Substitutions in a minibinder against a CdiA-CT RNase A domain

The target was the bacterial CdiA-CT RNase A domain-containing protein from Actinorugispora endophytica.

Target sequence: MLRADRDAVLEVRNGVVRIDPEGLSADELDQAVRNQAGESNMGHEASAAYHLRKHYHELPESETTGDRVRDYHDSMELTIRNGTLVDWIPFPGVGEKFVYQREVPDPTGRVDTMKAIVLVRSDGMLVTMTYGRRPG

Starting binder sequence: SEERLNRKLDEFVKEIFERFGGEPSTDKADILRALKEAGAEELLKYFSREDLINFVAGIVEEDDEDAVEILRRLQ

Here is the predicted structure of the unmutated complex.
Amino acid sequence: MLRADRDAVLEVRNGVVRIDPEGLSADELDQAVRNQAGESNMGHEASAAYHLRKHYHELPESETTGDRVRDYHDSMELTIRNGTLVDWIPFPGVGEKFVYQREVPDPTGRVDTMKAIVLVRSDGMLVTMTYGRRPG
Amino acid sequence: SEERLNRKLDEFVKEIFERFGGEPSTDKADILRALKEAGAEELLKYFSREDLINFVAGIVEEDDEDAVEILRRLQ
């Protein structure tokens, strides 16, 4: 048992959300992921910190309030809920990855893409892995 | 809090590089290389399997051969 587990009252959204993939079609699993996006955790605190540090400045201005952790999670949730599922990737021994994209305007008038990667682990736990912006 | 999260990253990275050598780095490629070179048996002496799996799975943005190898060895 790690010391962090004893002391962890995590401020990052770290709900334990489990999806039982047994018997679900691809469409049903996609819908389950979208429905649970607000309850997903951001995974290991160190990896969440890595992605937040790297990608926060990529969030659309309209989706930032100054609470960086909340902003990041909320923008990511919006992309999962409202975005297009563009990839479904087995991740052997770990689970399955779902990639969601949502188009956003860039200041020069081109269209950029927000990209969220969600892992459904083999035990059913829903983990948001990364979230960032891809130029158009 | 973001400050707490940043400390967690810095501490995790520091622990990796202090035990397994090299210059501390928060660059993904450097972190994954260090973990791959240390090997699963040695890593598990200092880190829980669950922590390692969660960290590596979480830090990977794309298919990454080093990450896949590390995760395979941790299974």
């Amino acid at each position: 048992m790690l010391r962090a587990d004893r002391d962890a009252v995590l401020e990052v959204r770290n709900g334990v959300v489990r999806i039982d993939p047994e018997g679900l079609s691809a469409d049903e699993l996609d819908q389950a992921v979208r429905n649970q996006a607000g309850e997903s955790n951001m995974g290991h605190e160190a990896s969440a910190a890595y992605h937040l540090r790297k990608h926060y400045h990529e969030l659309p201005e309209s989706e930032t309030t100054g609470d960086r952790v909340r902003d990041y999670h909320d923008s990511m949730e919006l992309t999962i809920r409202n975005g297009t599922l563009v990839d479904w990737i087995p991740f052997p021994g770990v689970g399955e990855k779902f990639v969601y994209q949502r188009e956003v305007p860039d200041p020069t008038g081109r269209v950029d893409t927000m990209k969220a990667i969600v892992l459904v682990r083999s035990d059913g736990m829903l983990v948001t892995m990364t979230y960032g912006r891809r130029p158009g | 809090s973001e400050e707490r999260l940043n400390r967690k990253l810095d501490e995790f990275v520091k622990e990796i590089f202090e035990r397994f050598g090299g210059e501390p780095s928060t660059d993904k490629a450097d972190i994954l290389r260090a973990l791959k070179e240390a090997g699963a048996e040695e890593l598990l002496k200092y880190f829980s399997r669950e922590d390692l799996i969660n960290f590596v799975a979480g830090i990977v943005e794309e298919d990454d051969e080093d990450a896949v190898e590390i995760l395979r060895r941790l299974q």

Every structure and binding outcome described here was computed, and none was measured.

The first mutant was L9Q+E50D+E61M. In the binder, Leu9 on helix 1 lay against the target's Ala46, Ala49 and Tyr50, Glu50 on helix 4 paired with target Arg121, and Glu61, in a loop, touched target His51 and Thr130 and formed salt bridges with Lys54 and Arg134. The modelled interaction got much weaker, with no reliable pose. A polar group in a hydrophobic patch, a shortened acid and a lost charge could each have contributed.

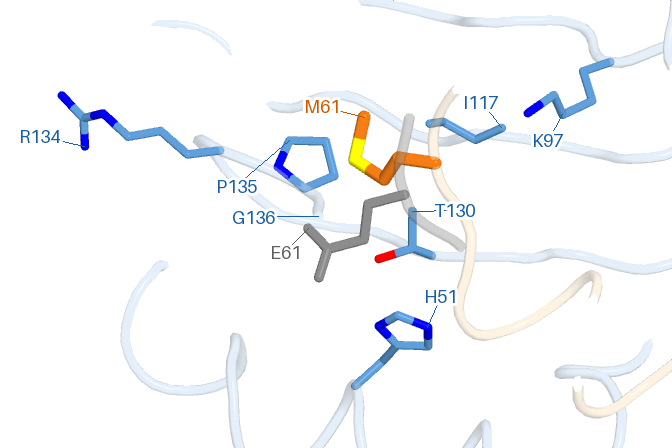
E61M near target His51, Thr130 and Arg134, with the old side chain in gray, the new one in orange and target residues in blue. Throughout, dashed lines are the polar contacts of just the one model drawn; the discussion ignores those that don't recur across predictions.

In S1N+E2M+K28P, binder Ser1 had no lasting contact, Glu2 touched target Leu52 and paired with Arg68, and binder Lys28 on helix 2 leaned on target Tyr50. The combination was predicted to be advantageous and became the running best. Asn1 stayed free, Met2 packed against target Leu52, Arg53 and Arg68, Pro28 kept the Tyr50 contact, and binder Ile59 now reached target Ser47. Methionine may suit the leucine and the aliphatic stems of the arginines, though no substitution was tested alone.

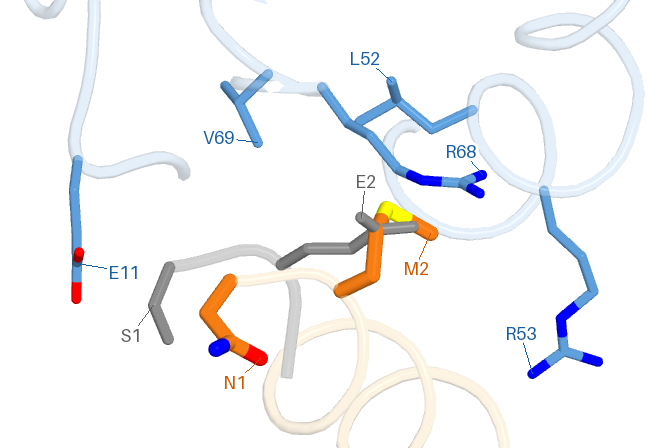
E2M and S1N with target Leu52, Arg53 and Arg68.

L5F+L9Y+F12I reworked helix 1, where Leu5 touched the target's Ala49, Leu9 its Ala46, Ala49 and Tyr50, and Phe12 its His44 and Ala46. This was predicted to be very harmful. No convincing complex emerged, perhaps because two new rings crowded the closely packed alanines while isoleucine covered less than phenylalanine had.

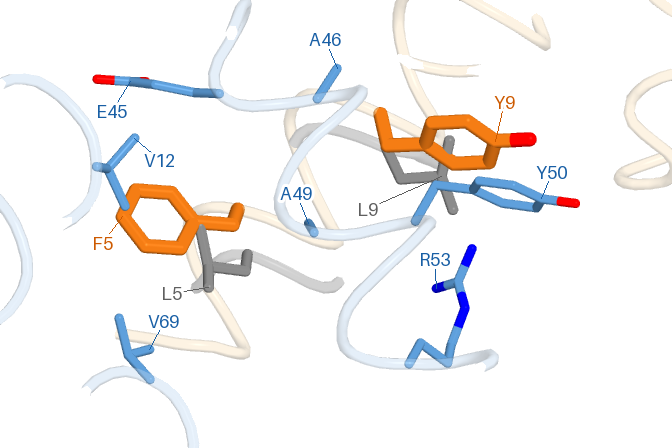
L5F and L9Y with target Ala46, Ala49 and Tyr50.

Next came E50D+I59P+E61D. Binder Glu50 paired with target Arg121, and Ile59 rested on target Ser47 and Tyr50. In the running best, Glu61 touched target His51 and Thr130, paired with Lys54 and hydrogen-bonded to His55. The modelled interaction weakened sharply and the pose became uncertain. Proline probably distorted helix 4, and the shorter acids may have fallen short of their partners.

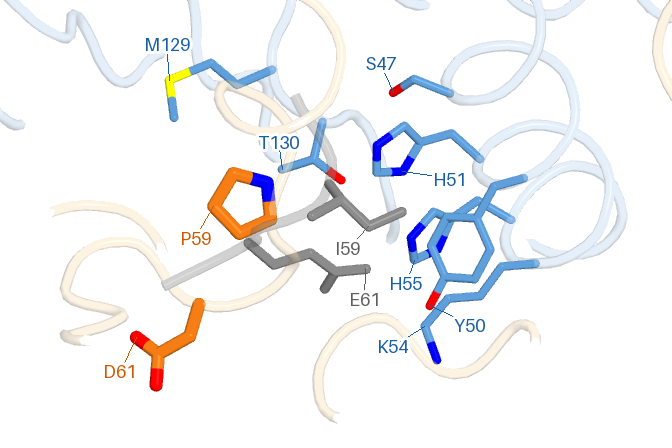
E61D and I59P with target Ser47, Tyr50, His51 and Lys54.

F55I+A57G+E61G replaced Phe55, which lay over target His44, Ala46 and Ser47, Ala57, which touched target Phe91, and Glu61 with its bridge to target Lys54. The prediction was that this would be severely damaging, and the binder could not be placed with confidence. All three substitutions removed side-chain atoms from the interface, and the glycines may also have loosened helix 4 and the following loop.

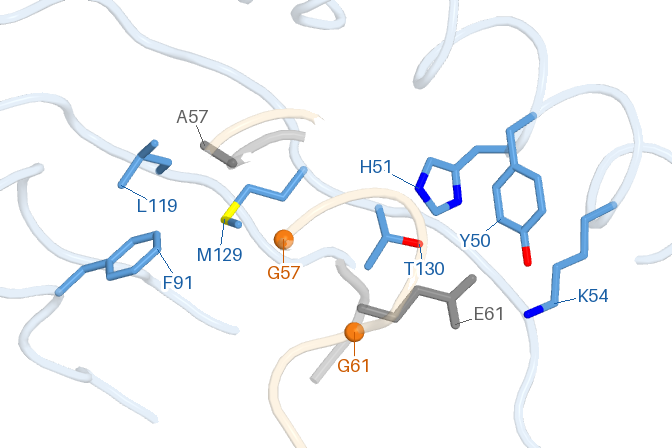
E61G and A57G with target His51, Lys54, Phe91 and Thr130.

L5I+F55E+G58Y altered Leu5, beside target Ala49, Phe55, over target His44, Ala46 and Ser47, and Gly58, whose backbone hydrogen-bonded to target His51. A much weaker modelled interaction followed, without a dependable pose. Glutamate would bury a charge where a ring had been, and helix 4 likely passed too close to the target at Gly58 to admit tyrosine.

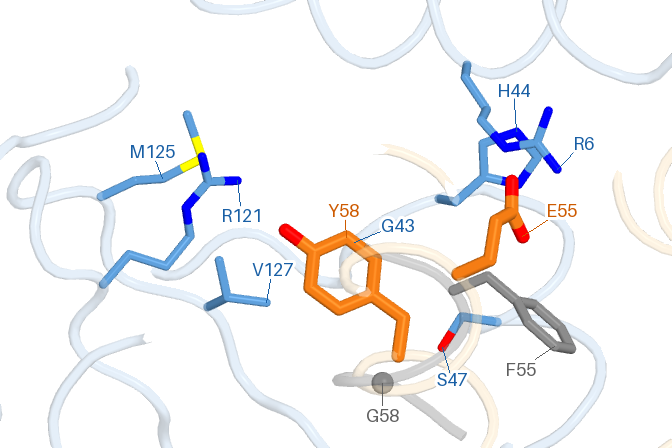
G58Y and F55E with target His44, Ser47 and Arg121.

In L5I+L9V+T26I, the two leucines had covered target Ala46, Ala49 and Tyr50 between them, while Thr26, in a loop, only grazed target Tyr50 and Arg53. This mutant was predicted to be strongly harmful. It still docked, with Ile5 on target Ala49 and Leu52, Val9 on Ala49, Tyr50 and Arg53, and Ile26 remaining marginal. However, position 9 no longer reached Ala46, and binder Met2, Arg4 and Glu61 lost contacts with target Leu52, Glu45 and Thr130, respectively. The beta-branched residues may have seated helix 1 less well.

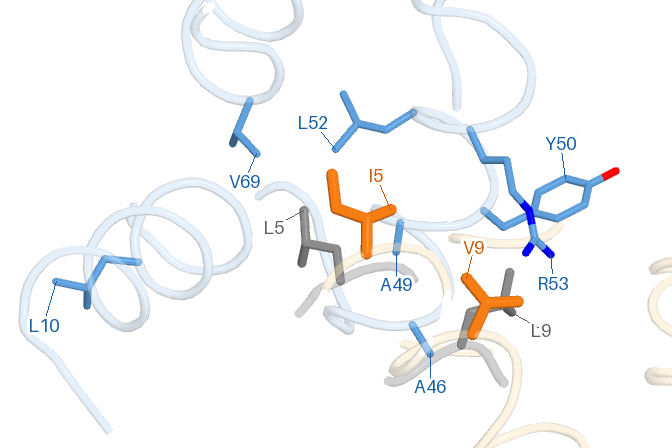
L9V and L5I with target Ala46, Ala49, Tyr50 and Leu52.

R4I+L9I+P28H exchanged Arg4, salt-bridged to target Glu11 and Glu45, along with Leu9 and Pro28, which both touched target Tyr50. The modelled interaction became far weaker and yielded no trustworthy pose. Isoleucine branches closer to the backbone than leucine and may have fitted poorly at position 9, though the other substitutions could share the blame.

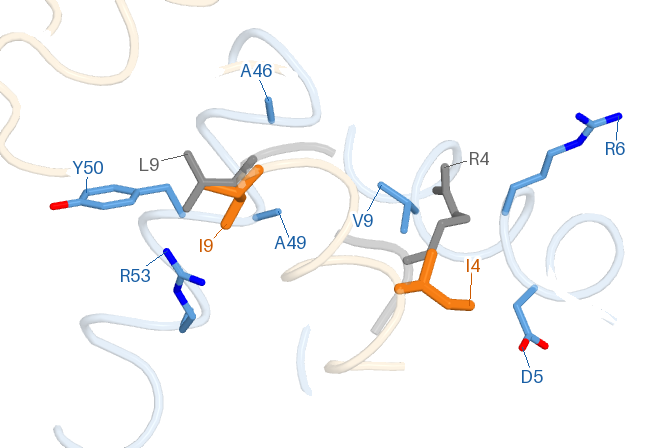
L9I and R4I with target Ala46, Ala49, Tyr50 and Arg53.

L9I+N54Y+Q75H changed Leu9 in the same patch, Asn54, which hydrogen-bonded to target Arg121, and the C-terminal Gln75, which touched target Gly93. It was predicted to be highly damaging, with no settled binding mode. The recurrence of L9I raised suspicion that leucine's shape mattered, but a bulky tyrosine could also have disrupted the Arg121 contact.

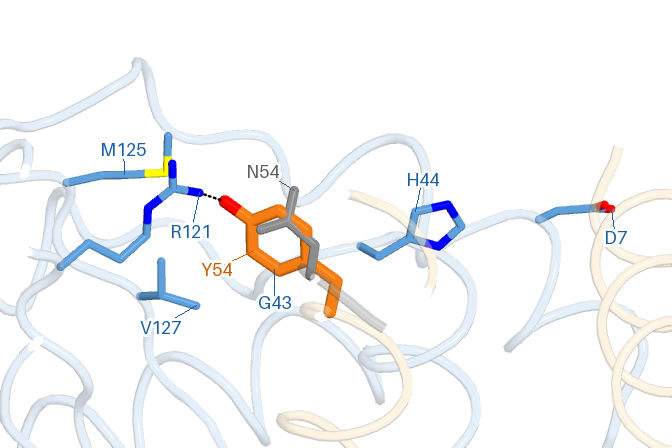
N54Y with target His44, Arg121 and Val127.

For I53M+F55Y+Q75F, the original Ile53 just brushed target Val94, Phe55 covered target His44, Ala46 and Ser47, and Gln75 met target Gly93. The modelled interaction got substantially weaker. Met53 made no steady contact, Tyr55 kept the phenylalanine's partners, and Phe75 touched Gly93 and Val94. Binder Glu62 gained a salt bridge to target Lys115, while Arg4 lost its bridge to target Glu45. These modest shifts did not explain so large a drop.

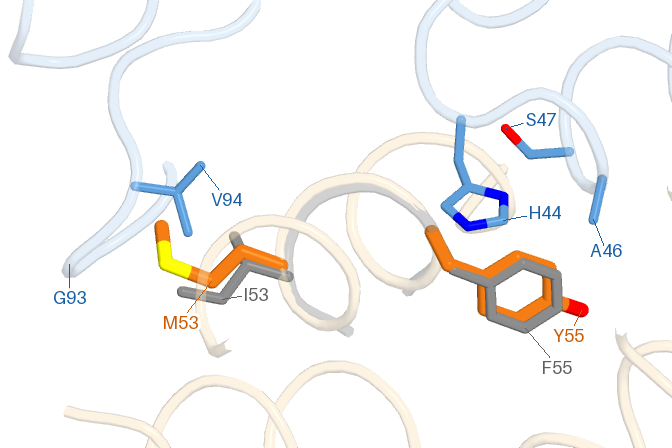
F55Y and I53M with target His44, Ala46, Ser47 and Val94.

N54T+I59N+E61G involved Asn54, bonded to target Arg121, Ile59, against target Ser47 and Tyr50, and Glu61, paired with target Lys54. The set was predicted to be very harmful and left the pose unresolved. Threonine may not have reached Arg121, asparagine made a hydrophobic contact polar, and glycine removed the acid altogether.

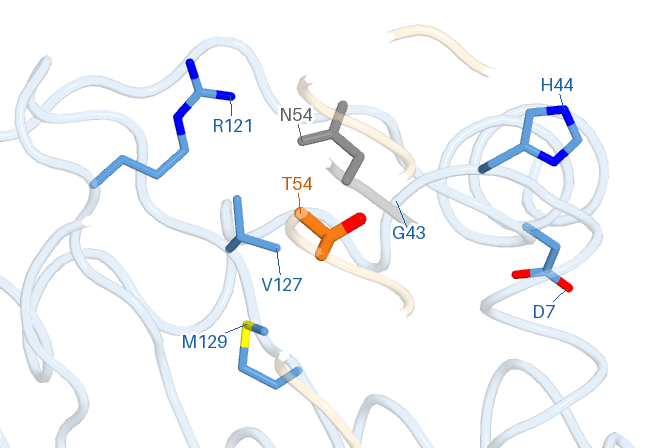
N54T with target His44, Arg121 and Met129.

R4A+F55Y+I59V took away Arg4's salt bridges to target Glu11 and Glu45 and varied Phe55 and Ile59, which together covered target His44, Ala46, Ser47 and Tyr50. It was predicted to be tolerated, with little change, and the running best stood. Ala4 had no steady partner, Tyr55 retained the ring's contacts, and Val59 touched only Ser47. Elsewhere, gains such as a backbone bond from binder Gly58 to Ser47 came with losses such as binder Asp10's bridge to target Arg53. Arg4 thus looked dispensable, and Tyr55 alone was unlikely to explain the drop with I53M+F55Y+Q75F.

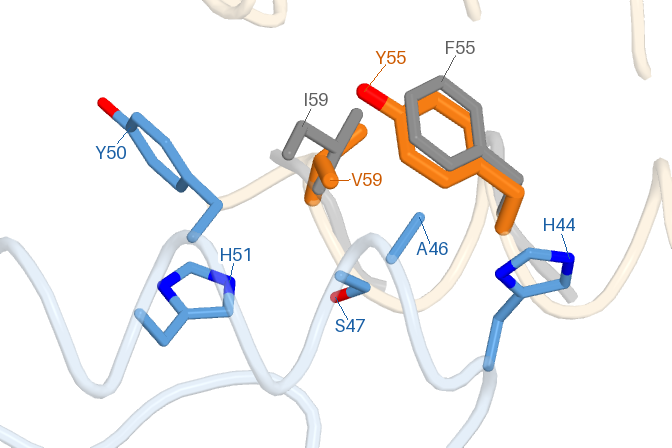
F55Y and I59V with target His44, Ala46, Ser47 and Tyr50.

R4D+E62D+L71A also replaced the salt-bridging Arg4, together with the loop residue Glu62, which scarcely reached target Arg134, and Leu71 on helix 5, which packed against target Phe91 and Val94. The modelled interaction got stronger, and this mutant became the running best. Asp4 had no lasting contact and Ala71 only skimmed the target. Binder Asp62 and Ala57 gained backbone hydrogen bonds to target Lys97, and binder Asp63 and Ala67 met target Ile89 and Phe91, respectively, although Glu61 left His51. Smaller side chains may have let the loop and helix 5 settle against the target's sheet, but their separate effects were unknown.

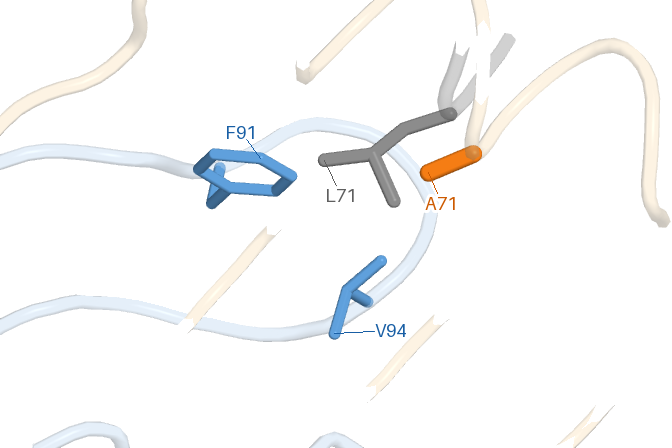
L71A with target Phe91 and Val94.

In K8R+L9I+A71D, Lys8 had paired with target Glu45, Leu9 had covered target Ala46, Ala49 and Tyr50, and Ala71 had lightly touched target Phe91 and Val94. The predicted effect was severely damaging. The binder adopted a different pose, with Arg8 and Ile9 lacking steady contacts and Asp71 hydrogen-bonded to target His57 but close to the like charge of Glu58. A poor fit at position 9, or an acid beside the hydrophobic Phe91 and Val94, may have disfavored the original site.

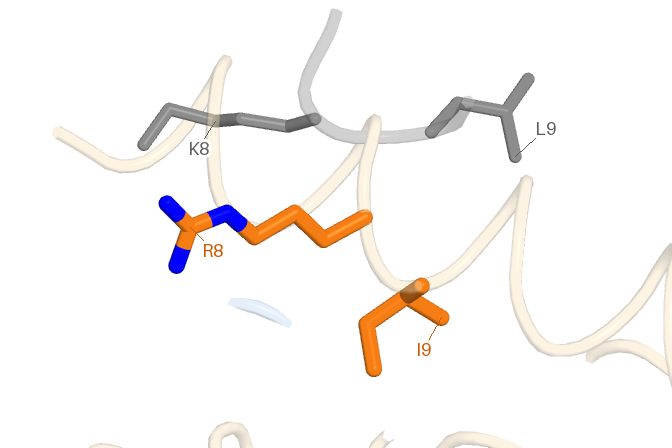
L9I and K8R, with the earlier binder superposed on the mutant's pose and no target residue near enough to draw.

K8L+D10N+I53L removed the salt bridges from Lys8 to target Glu45 and from Asp10 to target Arg53, and changed Ile53, which now packed on target Val94. This was predicted to be harmless but no real gain, so it was not carried forward. Leu8 touched target Arg6, Val9, Glu45 and Ala49, Asn10 had no steady partner, and Leu53 barely met Val94. The neighboring helix 1 contacts also shifted. Added hydrophobic packing may have offset the lost ion pairs.

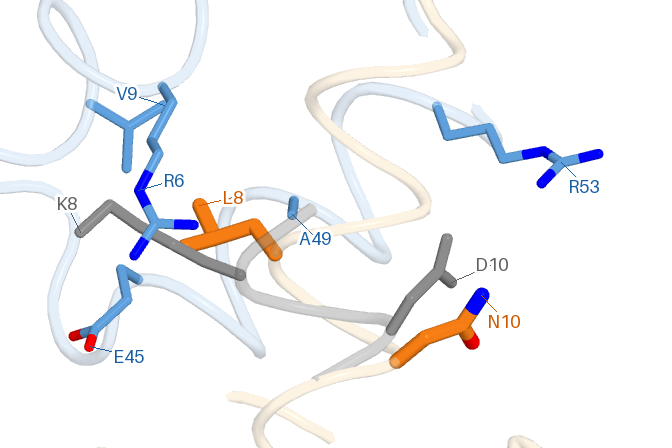
K8L and D10N with target Arg6, Val9, Glu45, Ala49 and Arg53.

L5A+L9V+D62E changed Leu5 and Leu9, over the target's Ala46, Ala49 and Tyr50, and Asp62, whose backbone bonded to target Lys97. The modelled interaction was greatly weakened, and no credible pose was found. Glu62 had been present in earlier well-docked designs, so the reduced hydrophobic face of helix 1 was the likelier cause.

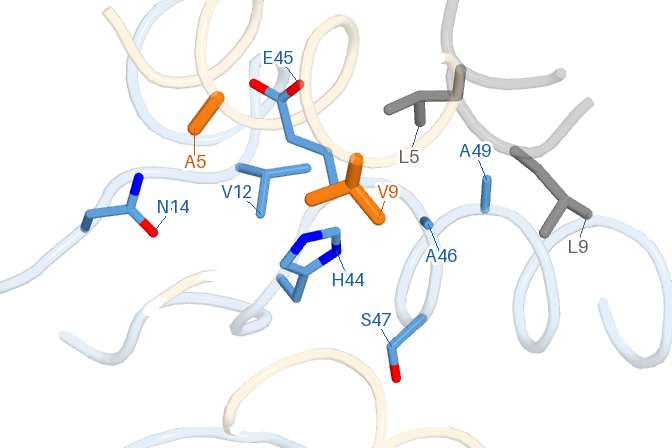
L9V and L5A, superposed on the earlier design's pose, with target Glu45, Ala46 and Ala49.

A57Q+G58T+D62W replaced Ala57, which touched target Phe91, Gly58, backbone-bonded to target Ser47 and His51, and Asp62, which like Ala57 bonded through its backbone to target Lys97. The trio was predicted to be very damaging, and docking became unreliable. Larger side chains probably prevented the close approach those backbone bonds required.

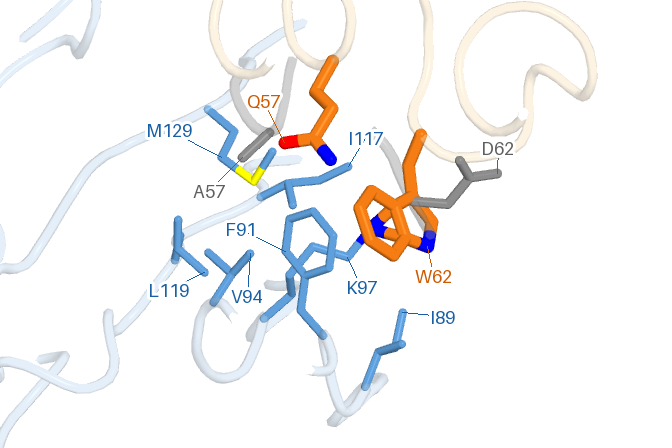
D62W and A57Q with target Ile89, Phe91, Val94 and Lys97.

The best design overall carried S1N+E2M+K28P and R4D+E62D+L71A. Its modelled interaction was much stronger than that of the starting binder, and its interface was predicted with confidence.

Final binder sequence: NMEDLNRKLDEFVKEIFERFGGEPSTDPADILRALKEAGAEELLKYFSREDLINFVAGIVEDDDEDAVEIARRLQ

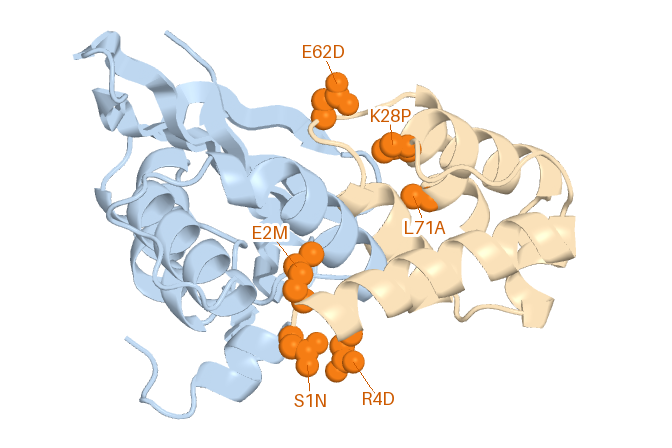
The final complex, with the target in pale blue, the binder in pale orange and the side chains that differ from the start as orange spheres.

The predictions favored close hydrophobic packing over the target's His44 to Tyr50 stretch, supplied by binder Leu5, Leu9, Phe12, Phe55 and Ile59. Every mutant that replaced Leu5 or Leu9 did much worse, even with isoleucine or valine, although all carried other substitutions too. Position 55 appeared to need an aromatic ring and position 59 an aliphatic side chain, with tyrosine and valine tolerated together. Met2 near target Leu52 and Pro28 on target Tyr50 belonged to a favorable combination.

Toward the target's sheet, the predictions favored small residues, with Ala57 against target Phe91, Gly58 close to target Ser47 and His51, and room for backbone bonds to target Lys97. Asp62 and Ala71 fitted this arrangement. Binder Glu50 and Asn54 at target Arg121 seemed worth keeping, as did Glu61, which ended up paired with target Lys115 and Arg134, whereas the salt bridges from binder positions 2, 4, 8 and 10 appeared replaceable. The changes to avoid, on this computed evidence, were reshaping the helix 1 leucines, adding bulk at positions 57 and 58, putting polar or charged groups on the hydrophobic contacts, and shortening or neutralizing Glu61.